# Designing a minibinder against a bacterial phosphoesterase

The target is a bacterial phosphoesterase: MKSIGVLSDTHGYLDERIFDHFANCDEIWHAGDIGSVEIIGQLQAFKPTRIVYGNIDTPQVRALTHENLHFEVEGFRVWITHIGGAPPRYNPQVMPVLKSNTPDIFVCGHSHILRVIRDKALNNMLYINPGAAGREGFHKFRTLLRFNLHEGLISQMEAIELGKRGVVYND

The starting minibinder is: EERFYHVTVEDEDGRTQEFEFDPEDRKSKRFEYRAGNQRVVVEFDQDDDGDRRVTITFDADDFVFELDLDDFEQ

Predicted structure:
Amino acid sequence: MKSIGVLSDTHGYLDERIFDHFANCDEIWHAGDIGSVEIIGQLQAFKPTRIVYGNIDTPQVRALTHENLHFEVEGFRVWITHIGGAPPRYNPQVMPVLKSNTPDIFVCGHSHILRVIRDKALNNMLYINPGAAGREGFHKFRTLLRFNLHEGLISQMEAIELGKRGVVYND
Amino acid sequence: EERFYHVTVEDEDGRTQEFEFDPEDRKSKRFEYRAGNQRVVVEFDQDDDGDRRVTITFDADDFVFELDLDDFEQ
């Protein structure tokens, strides 16, 4: 069994409460728009990580990460990429690959909108967007995901919204 | 400006149950849904730091769920 913590779109801010929420996770997945090399180092020092870069990331961040990650874990084929779109209208660059080589779990970010859904048109592929964990943009909330993988089973799906306490909003 | 967590659970017979949670509601809520041979628990909770959590706990592999946060602030 592996416990997975998923976040995205930190944009240069890594809230310390994330470490508390992910303390019992076995590995961390970051779906891009990291925002700094420092965040990569913090995550790697904390847990085993799988990190893709996003559209706002600098060449230095990109050099330490990947555009796409394809891997297997606990019997699941996983694809992580930053700009995936959302069902039923995936990114045009992603959709042909999803159709021809459908993963069990597809993870993306970019939209800053939390969504977890099984896509029936793609063999019940689990689509995951963890929303945005950082504080940049007009988005009023910050979110994380946790879940368990065990020998082809997914369980204990949790969405965590970081509270406003300790967060500064610019009006 | 109004946002809700939406949870949809579909059982093995294709029947659906929908739950909505107002993230500004500080009260804990727990719902159990029995679908065939599986039990699904949907919980909304807030910890001491004010962080909110929507948890979907299930016993079997063949359920279908959707979890999203409606945000119509555009």
């Amino acid at each position: 069994m592996k416990s997975i913590g998923v976040l995205s779109d930190t944009h240069g801010y890594l809230d310390e409460r994330i470490f508390d929420h992910f303390a019992n996770c076995d590995e961390i997945w970051h779906a891009g728009d990291i925002g700094s090399v420092e965040i990569i180092g913090q995550l790697q020092a904390f847990k085993p990580t799988r990190i893709v870069y996003g559209n706002i990331d600098t060449p230095q961040v990109r050099a330490l990460t990947h555009e796409n990650l394809h891997f297997e874990v606990e019997g699941f084929r996983v694809w992580i990429t930053h700009i995936g779109g959302a069902p039923p209208r995936y990114n045009p660059q992603v959709m042909p690959v999803l159709k021809s080589n459908t993963p069990d779990i597809f993870v993306c970010g970019h939209s800053h909108i939390l969504r977890v859904i099984r896509d029936k048109a793609l063999n019940n592929m689990l689509y995951i967007n963890p929303g945005a964990a950082g504080r940049e943009g007009f988005h009023k909330f910050r979110t994380l995901l946790r879940f368990n993988l065990h020998e082809g089973l997914i369980s204990q799906m949790e969405a965590i919204e970081l509270g406003k306490r300790g967060v500064v909003y610019n009006d | 400006e109004e946002r809700f967590y939406h949870v949809t659970v579909e059982d093995e017979d294709g029947r659906t149950q929908e739950f909505e949670f107002d993230p500004e509601d500080r009260k804990s809520k727990r719902f159990e849904y029995r679908a065939g041979n599986q039990r699904v628990v949907v919980e909304f909770d807030q910890d001491d730091d004010g962080d909110r959590r929507v948890t979907i706990t299930f016993d079997a592999d063949d359920f279908v769920f959707e979890l999203d946060l409606d945000d119509f602030e555009q």

Every structure and outcome here is a computer's prediction, with no laboratory measurement behind it.

## The paired strands and their flanks

We begin with D51Q, I56N and D71K, and predicted binding is far worse than at the start. Binder Asp51 normally forms a salt bridge with target Arg17 and hydrogen bonds to His21 and the Gly163 backbone. Glutamine removes that charge, a plausible cost, but this design has no reliable pose to inspect.

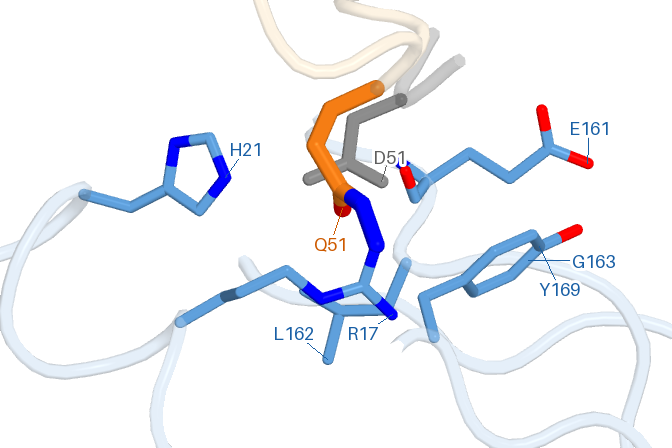
D51Q beside target Arg17, His21 and Gly163, with the old side chain gray, the new one orange and target residues blue. Each close-up shows one of several predicted models, with close polar atoms joined by dashes; a bond that most other predictions lack is treated as absent in the text.

For Y5F with D71E, predicted binding is about flat, so the start remains the running best. Binder Phe5 lacks tyrosine's hydrogen bond to target Glu161, but keeps touching Leu114 and rests against Ala159 and Glu161, which may compensate. Binder Glu71 finds no lasting partner.

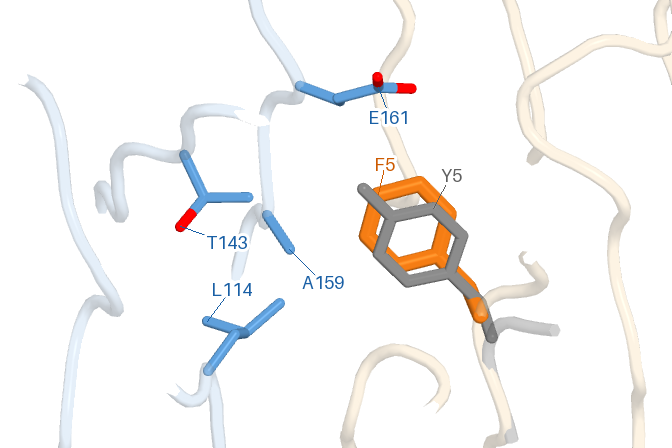
Y5F with target Leu114, Ala159 and Glu161.

Relative to the running best, D48A, D51G and I56Y make the modelled interaction far weaker. No dependable pose emerges. Binder Asp48 had no stable contact to lose, so suspicion falls on removing Asp51's carboxylate or enlarging Ile56, whose backbone pairs with target Met157.

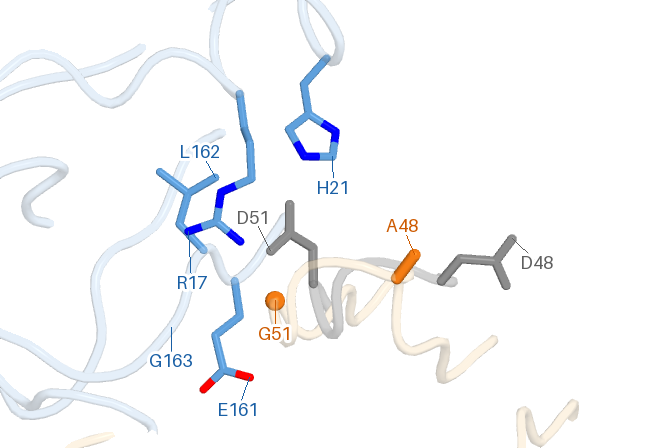
D51G and D48A with target Arg17, His21 and Gly163.

The F65E, E66F design is judged far worse in predicted binding. Binder Phe65 lay against target Val116 and Met157, while Glu66 paired with Arg115. The swap would put charge on a greasy patch and remove a salt bridge, though the new pose is too uncertain to confirm either explanation.

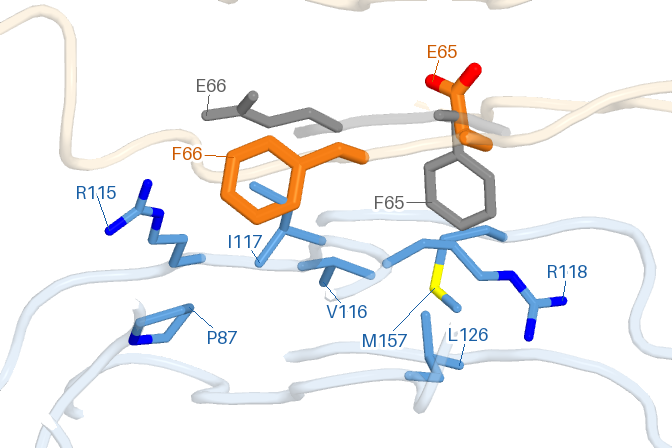
F65E and E66F laid onto the earlier pose, with target Arg115, Val116 and Met157.

With E10Q and D47E, predicted binding is down. Binder residue 10 goes from a salt bridge with target Lys120 to a glancing touch, and residue 47 loses its faint contact with His21. We cannot tell whether either loss causes the drop.

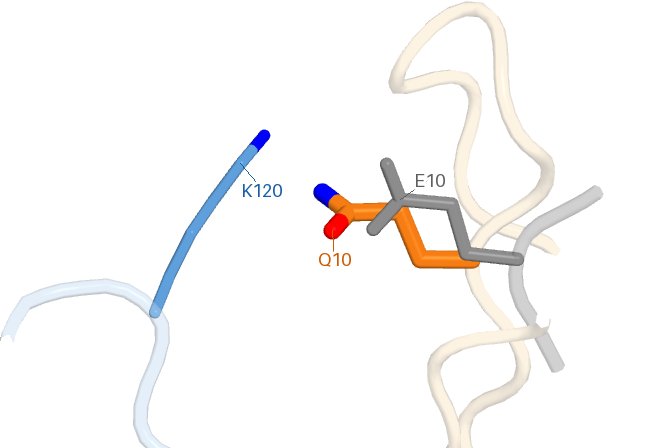
E10Q with target Lys120.

## The binder's loops and the strand facing Val116

D49R and L69P make the modelled interaction weaker. Binder Asp49 only grazed target Arg17, whereas arginine lies against it and forms a salt bridge with Asp20. But binder Pro69, lacking an amide hydrogen, loses leucine's backbone hydrogen bond to target Leu114, which may outweigh that gain.

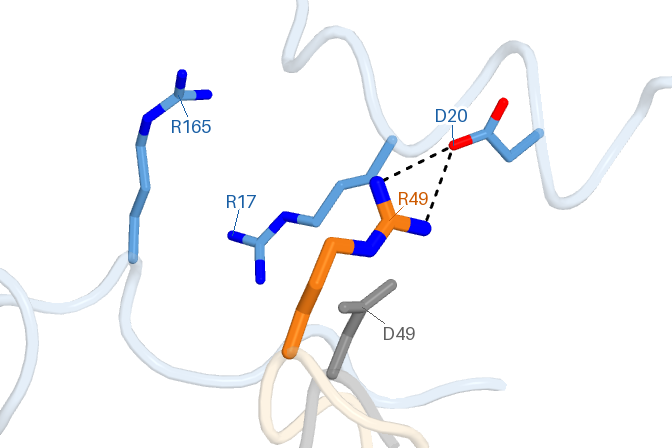
D49R with target Arg17 and Asp20.

Next come I56P, D61N and E66M, whose predicted binding is far worse. The binder cannot be placed with confidence. Proline could disrupt its strand pairing with target Met157, and methionine cannot replace Glu66's salt bridge to Arg115. The effect on binder residue 61, previously against target Leu153, is unknown.

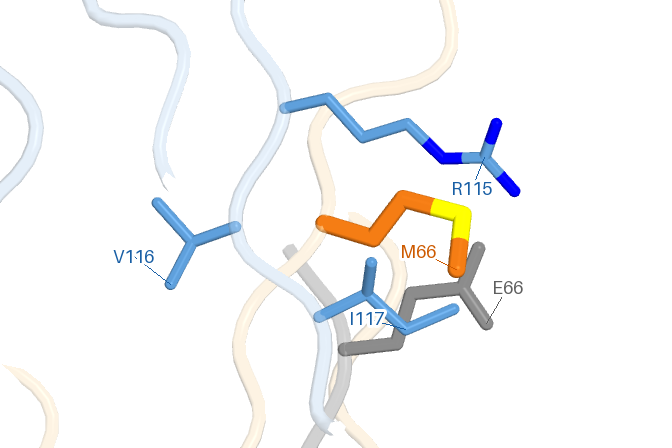
E66M laid onto the earlier pose, with target Arg115 and Ile117.

For D49R with D61P, predicted binding is up, and both substitutions enter the running best. Binder Arg49 again reaches target Asp20, this time with Leu69 intact. Binder Pro61 keeps the contact with target Leu153 and may stiffen its loop, where Phe63 gains a backbone hydrogen bond to target Arg118. Neither substitution is tested alone.

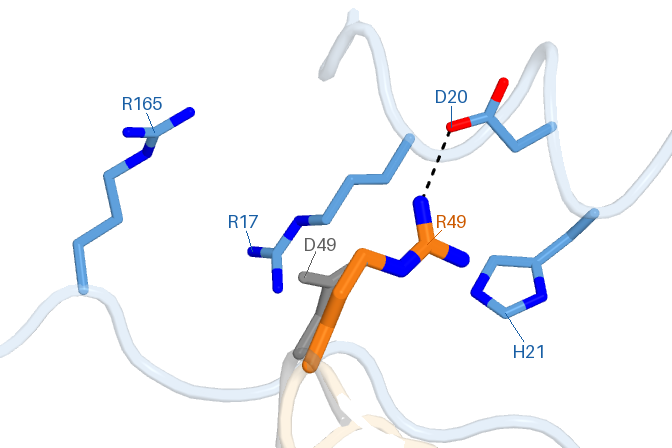
D49R with target Arg17 and Asp20.

Against this new running best, E1L, F65M and L67K make the modelled interaction far weaker. No trustworthy pose remains. Binder Glu1 had no regular partner, but Phe65 covered target Val116, Leu126 and Met157, and Leu67 touched Leu114 and Ala159. Those nonpolar neighbors probably suit lysine poorly.

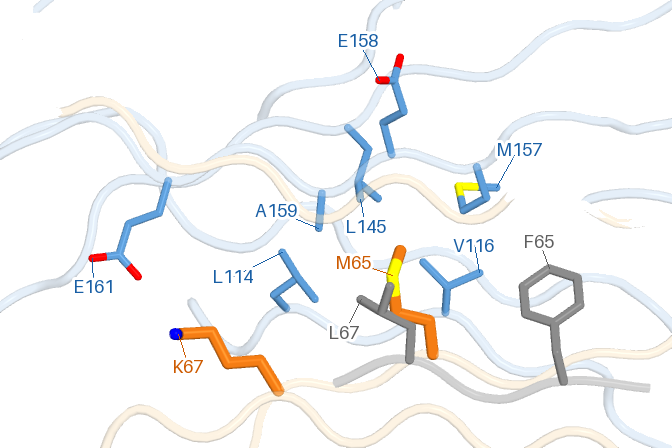
F65M and L67K laid onto the earlier pose, with target Leu114, Val116, Met157 and Ala159.

The E1P, L67E design is also predicted to bind far worse. Binder residue 1 still makes no lasting contact. Glu67 gives up leucine's nonpolar contacts, and its backbone bond moves from target Val116 to Leu114 as the pose shifts. Charge of either sign seems unwelcome here.

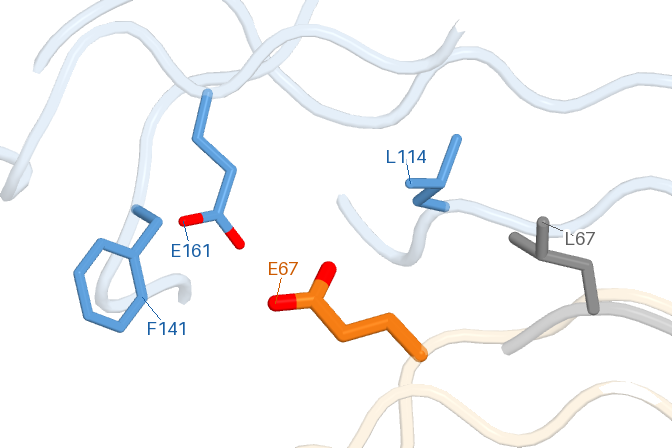
L67E with target Leu114, Phe141 and Glu161, the old binder laid onto the new pose.

## Around target Glu161 and Phe141

For R3M with R53N, predicted binding is sharply down. Binder Met3 keeps contact with target Phe141 and adds Lys140, but loses the salt bridge to Glu161. Binder Asn53 removes a like charge near target Arg146, yet only brushes Ile160, where arginine fitted closely. Relieving repulsion apparently does not cover these losses.

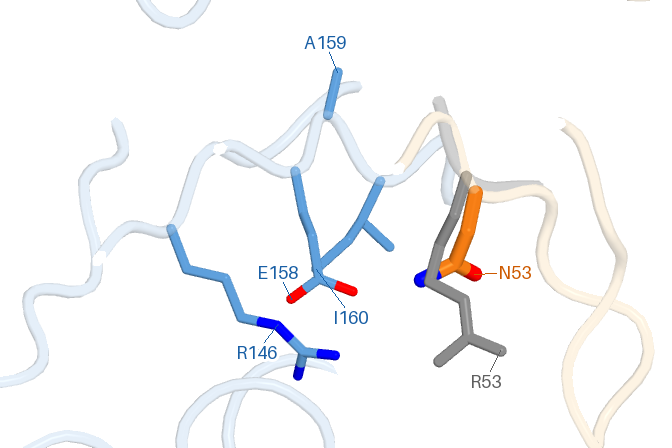
R53N with target Arg146, Glu158 and Ile160.

R52V and E66F make the modelled interaction weaker. Binder Val52 keeps the backbone bond to target Glu161 but loses the salt bridge. Likewise, binder Phe66 stays against target Ile117 but cannot pair with Arg115. Phe63's bond to target Arg118 also disappears, so the blame cannot be assigned.

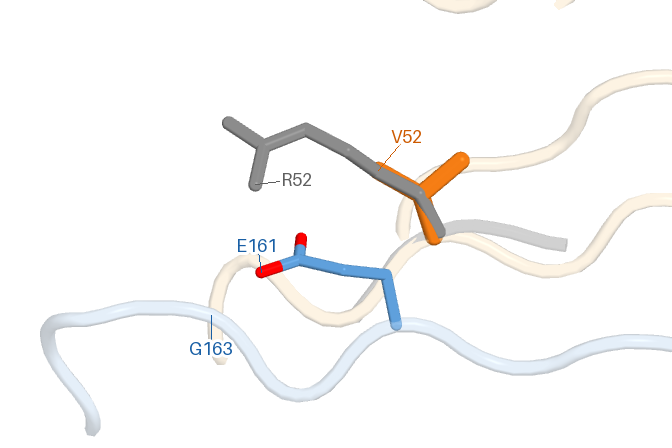
R52V with target Glu161 and Gly163.

The R52K, D71E design is judged better in predicted binding and becomes the running best. Binder Lys52 also lacks the salt bridge, so that bridge seems dispensable, but its long side chain lies along target Glu161. Binder Glu71 now reaches target Phe141, which it missed alongside Y5F, and Thr57 gains a hydrogen bond to target Gln156.

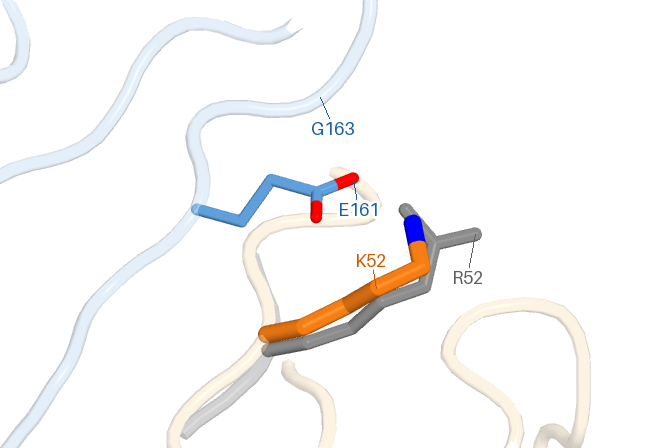
R52K with target Glu161 and Gly163.

## Across the strand interface

With I56N and L67Q, predicted binding is down. Binder Asn56 keeps its backbone bond to target Met157, but Gln67 leaves Val116 and Ala159 for Phe141 as the pose shifts. Even an uncharged polar residue appears a poor replacement for this leucine, although Asn56 may contribute.

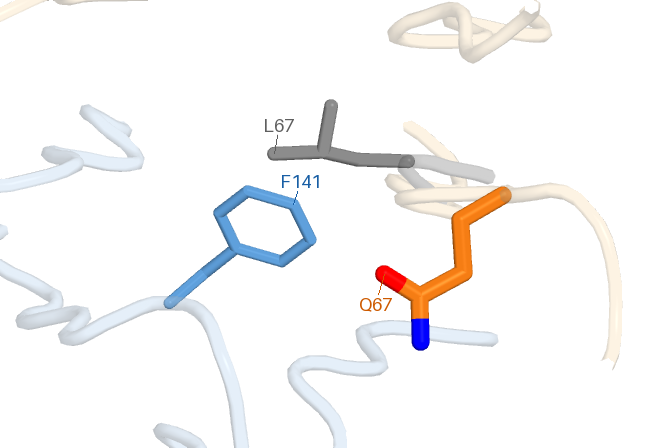
L67Q with target Phe141, the old binder laid onto the new pose.

Q46M, T57N and F65Y leave the modelled interaction about as strong, so none is kept. Binder residue 46 loses only a marginal contact, and Asn57 preserves hydrogen bonding to target Gln156. Binder Tyr65 stays against target Val116 and Leu126, trading Met157 for Arg118, which suggests that either aromatic ring can serve.

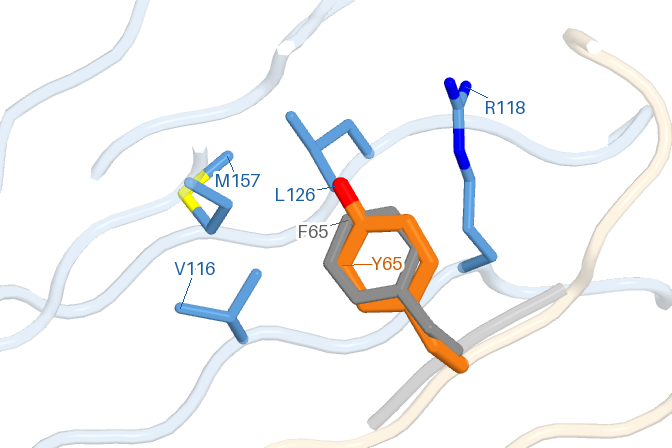
F65Y with target Val116, Arg118, Leu126 and Met157.

The R3Y, E10D design is predicted to bind worse. Binder Asp10 retains the salt bridge to target Lys120. Binder Tyr3, like methionine earlier, touches target Phe141 but loses the bridge to Glu161, again suggesting that arginine's charge matters. Binder Glu71 also slips off Phe141.

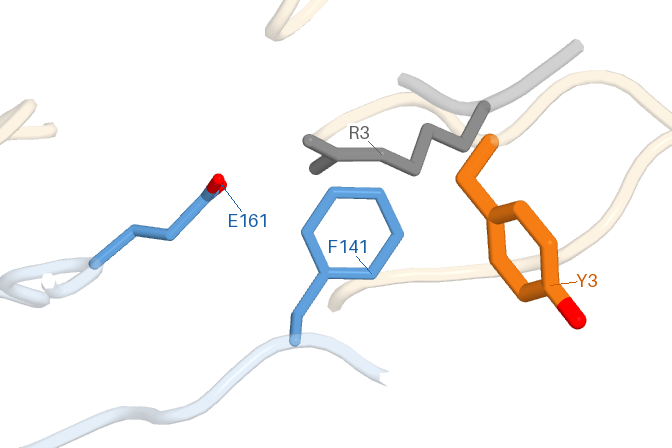
R3Y with target Phe141 and Glu161.

For E10P, D48A and D68T, predicted binding is up, and all three are kept. Binder Pro10 abandons target Lys120, so that salt bridge appears optional. Ala48 loses a faint touch on target Tyr169, Thr68 stays against target Arg115, and binder Glu2 newly meets target Phe141. These contacts do not clearly explain the gain.

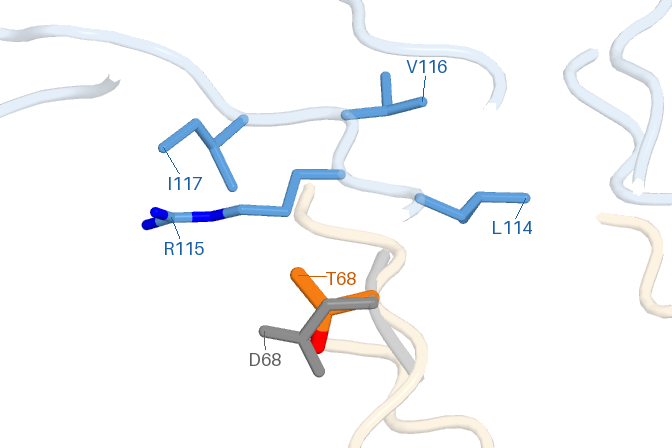
D68T with target Leu114, Arg115 and Ile117.

## The interface as a whole

That design is the overall best, with a confidently modelled interface and far better predicted binding than the start. It carries E10P, D48A, D49R, R52K, D61P, D68T and D71E.

Its sequence is: EERFYHVTVPDEDGRTQEFEFDPEDRKSKRFEYRAGNQRVVVEFDQDARGDKRVTITFDAPDFVFELTLDEFEQ

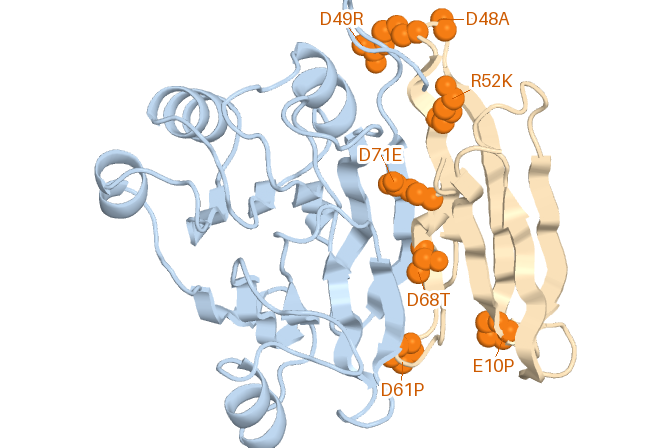
The final complex, with the target pale blue, the binder pale orange and side chains that differ from the start as orange spheres.

So what does this target want? The predictions favor backbone pairing along two stretches: binder residues 52 to 58 with target Glu161 back to Ser155, and binder residues 67 and 69 with target Val116 and Leu114. Between those stretches, the target's nonpolar patch appears to suit an aromatic ring at binder position 65 and leucine at 67.

At the edges, the predictions favor binder Asp51 facing target Arg17 and His21, Arg49 reaching Asp20, and Arg3 pairing with Glu161. Long side chains at binder positions 52 and 53 lie along target Glu161 and Ile160, while Pro61 suits the loop by Leu153. Most of this is inferred from combined substitutions.

The predictions argue against proline at binder positions 56 and 69, charge at 65, and polar or charged residues at 67. Every design replacing Ile56 or Glu66 also fares worse, so both are worth keeping. Salt bridges need judging individually, since the best design does without those first seen at binder positions 10, 52, 66 and 68.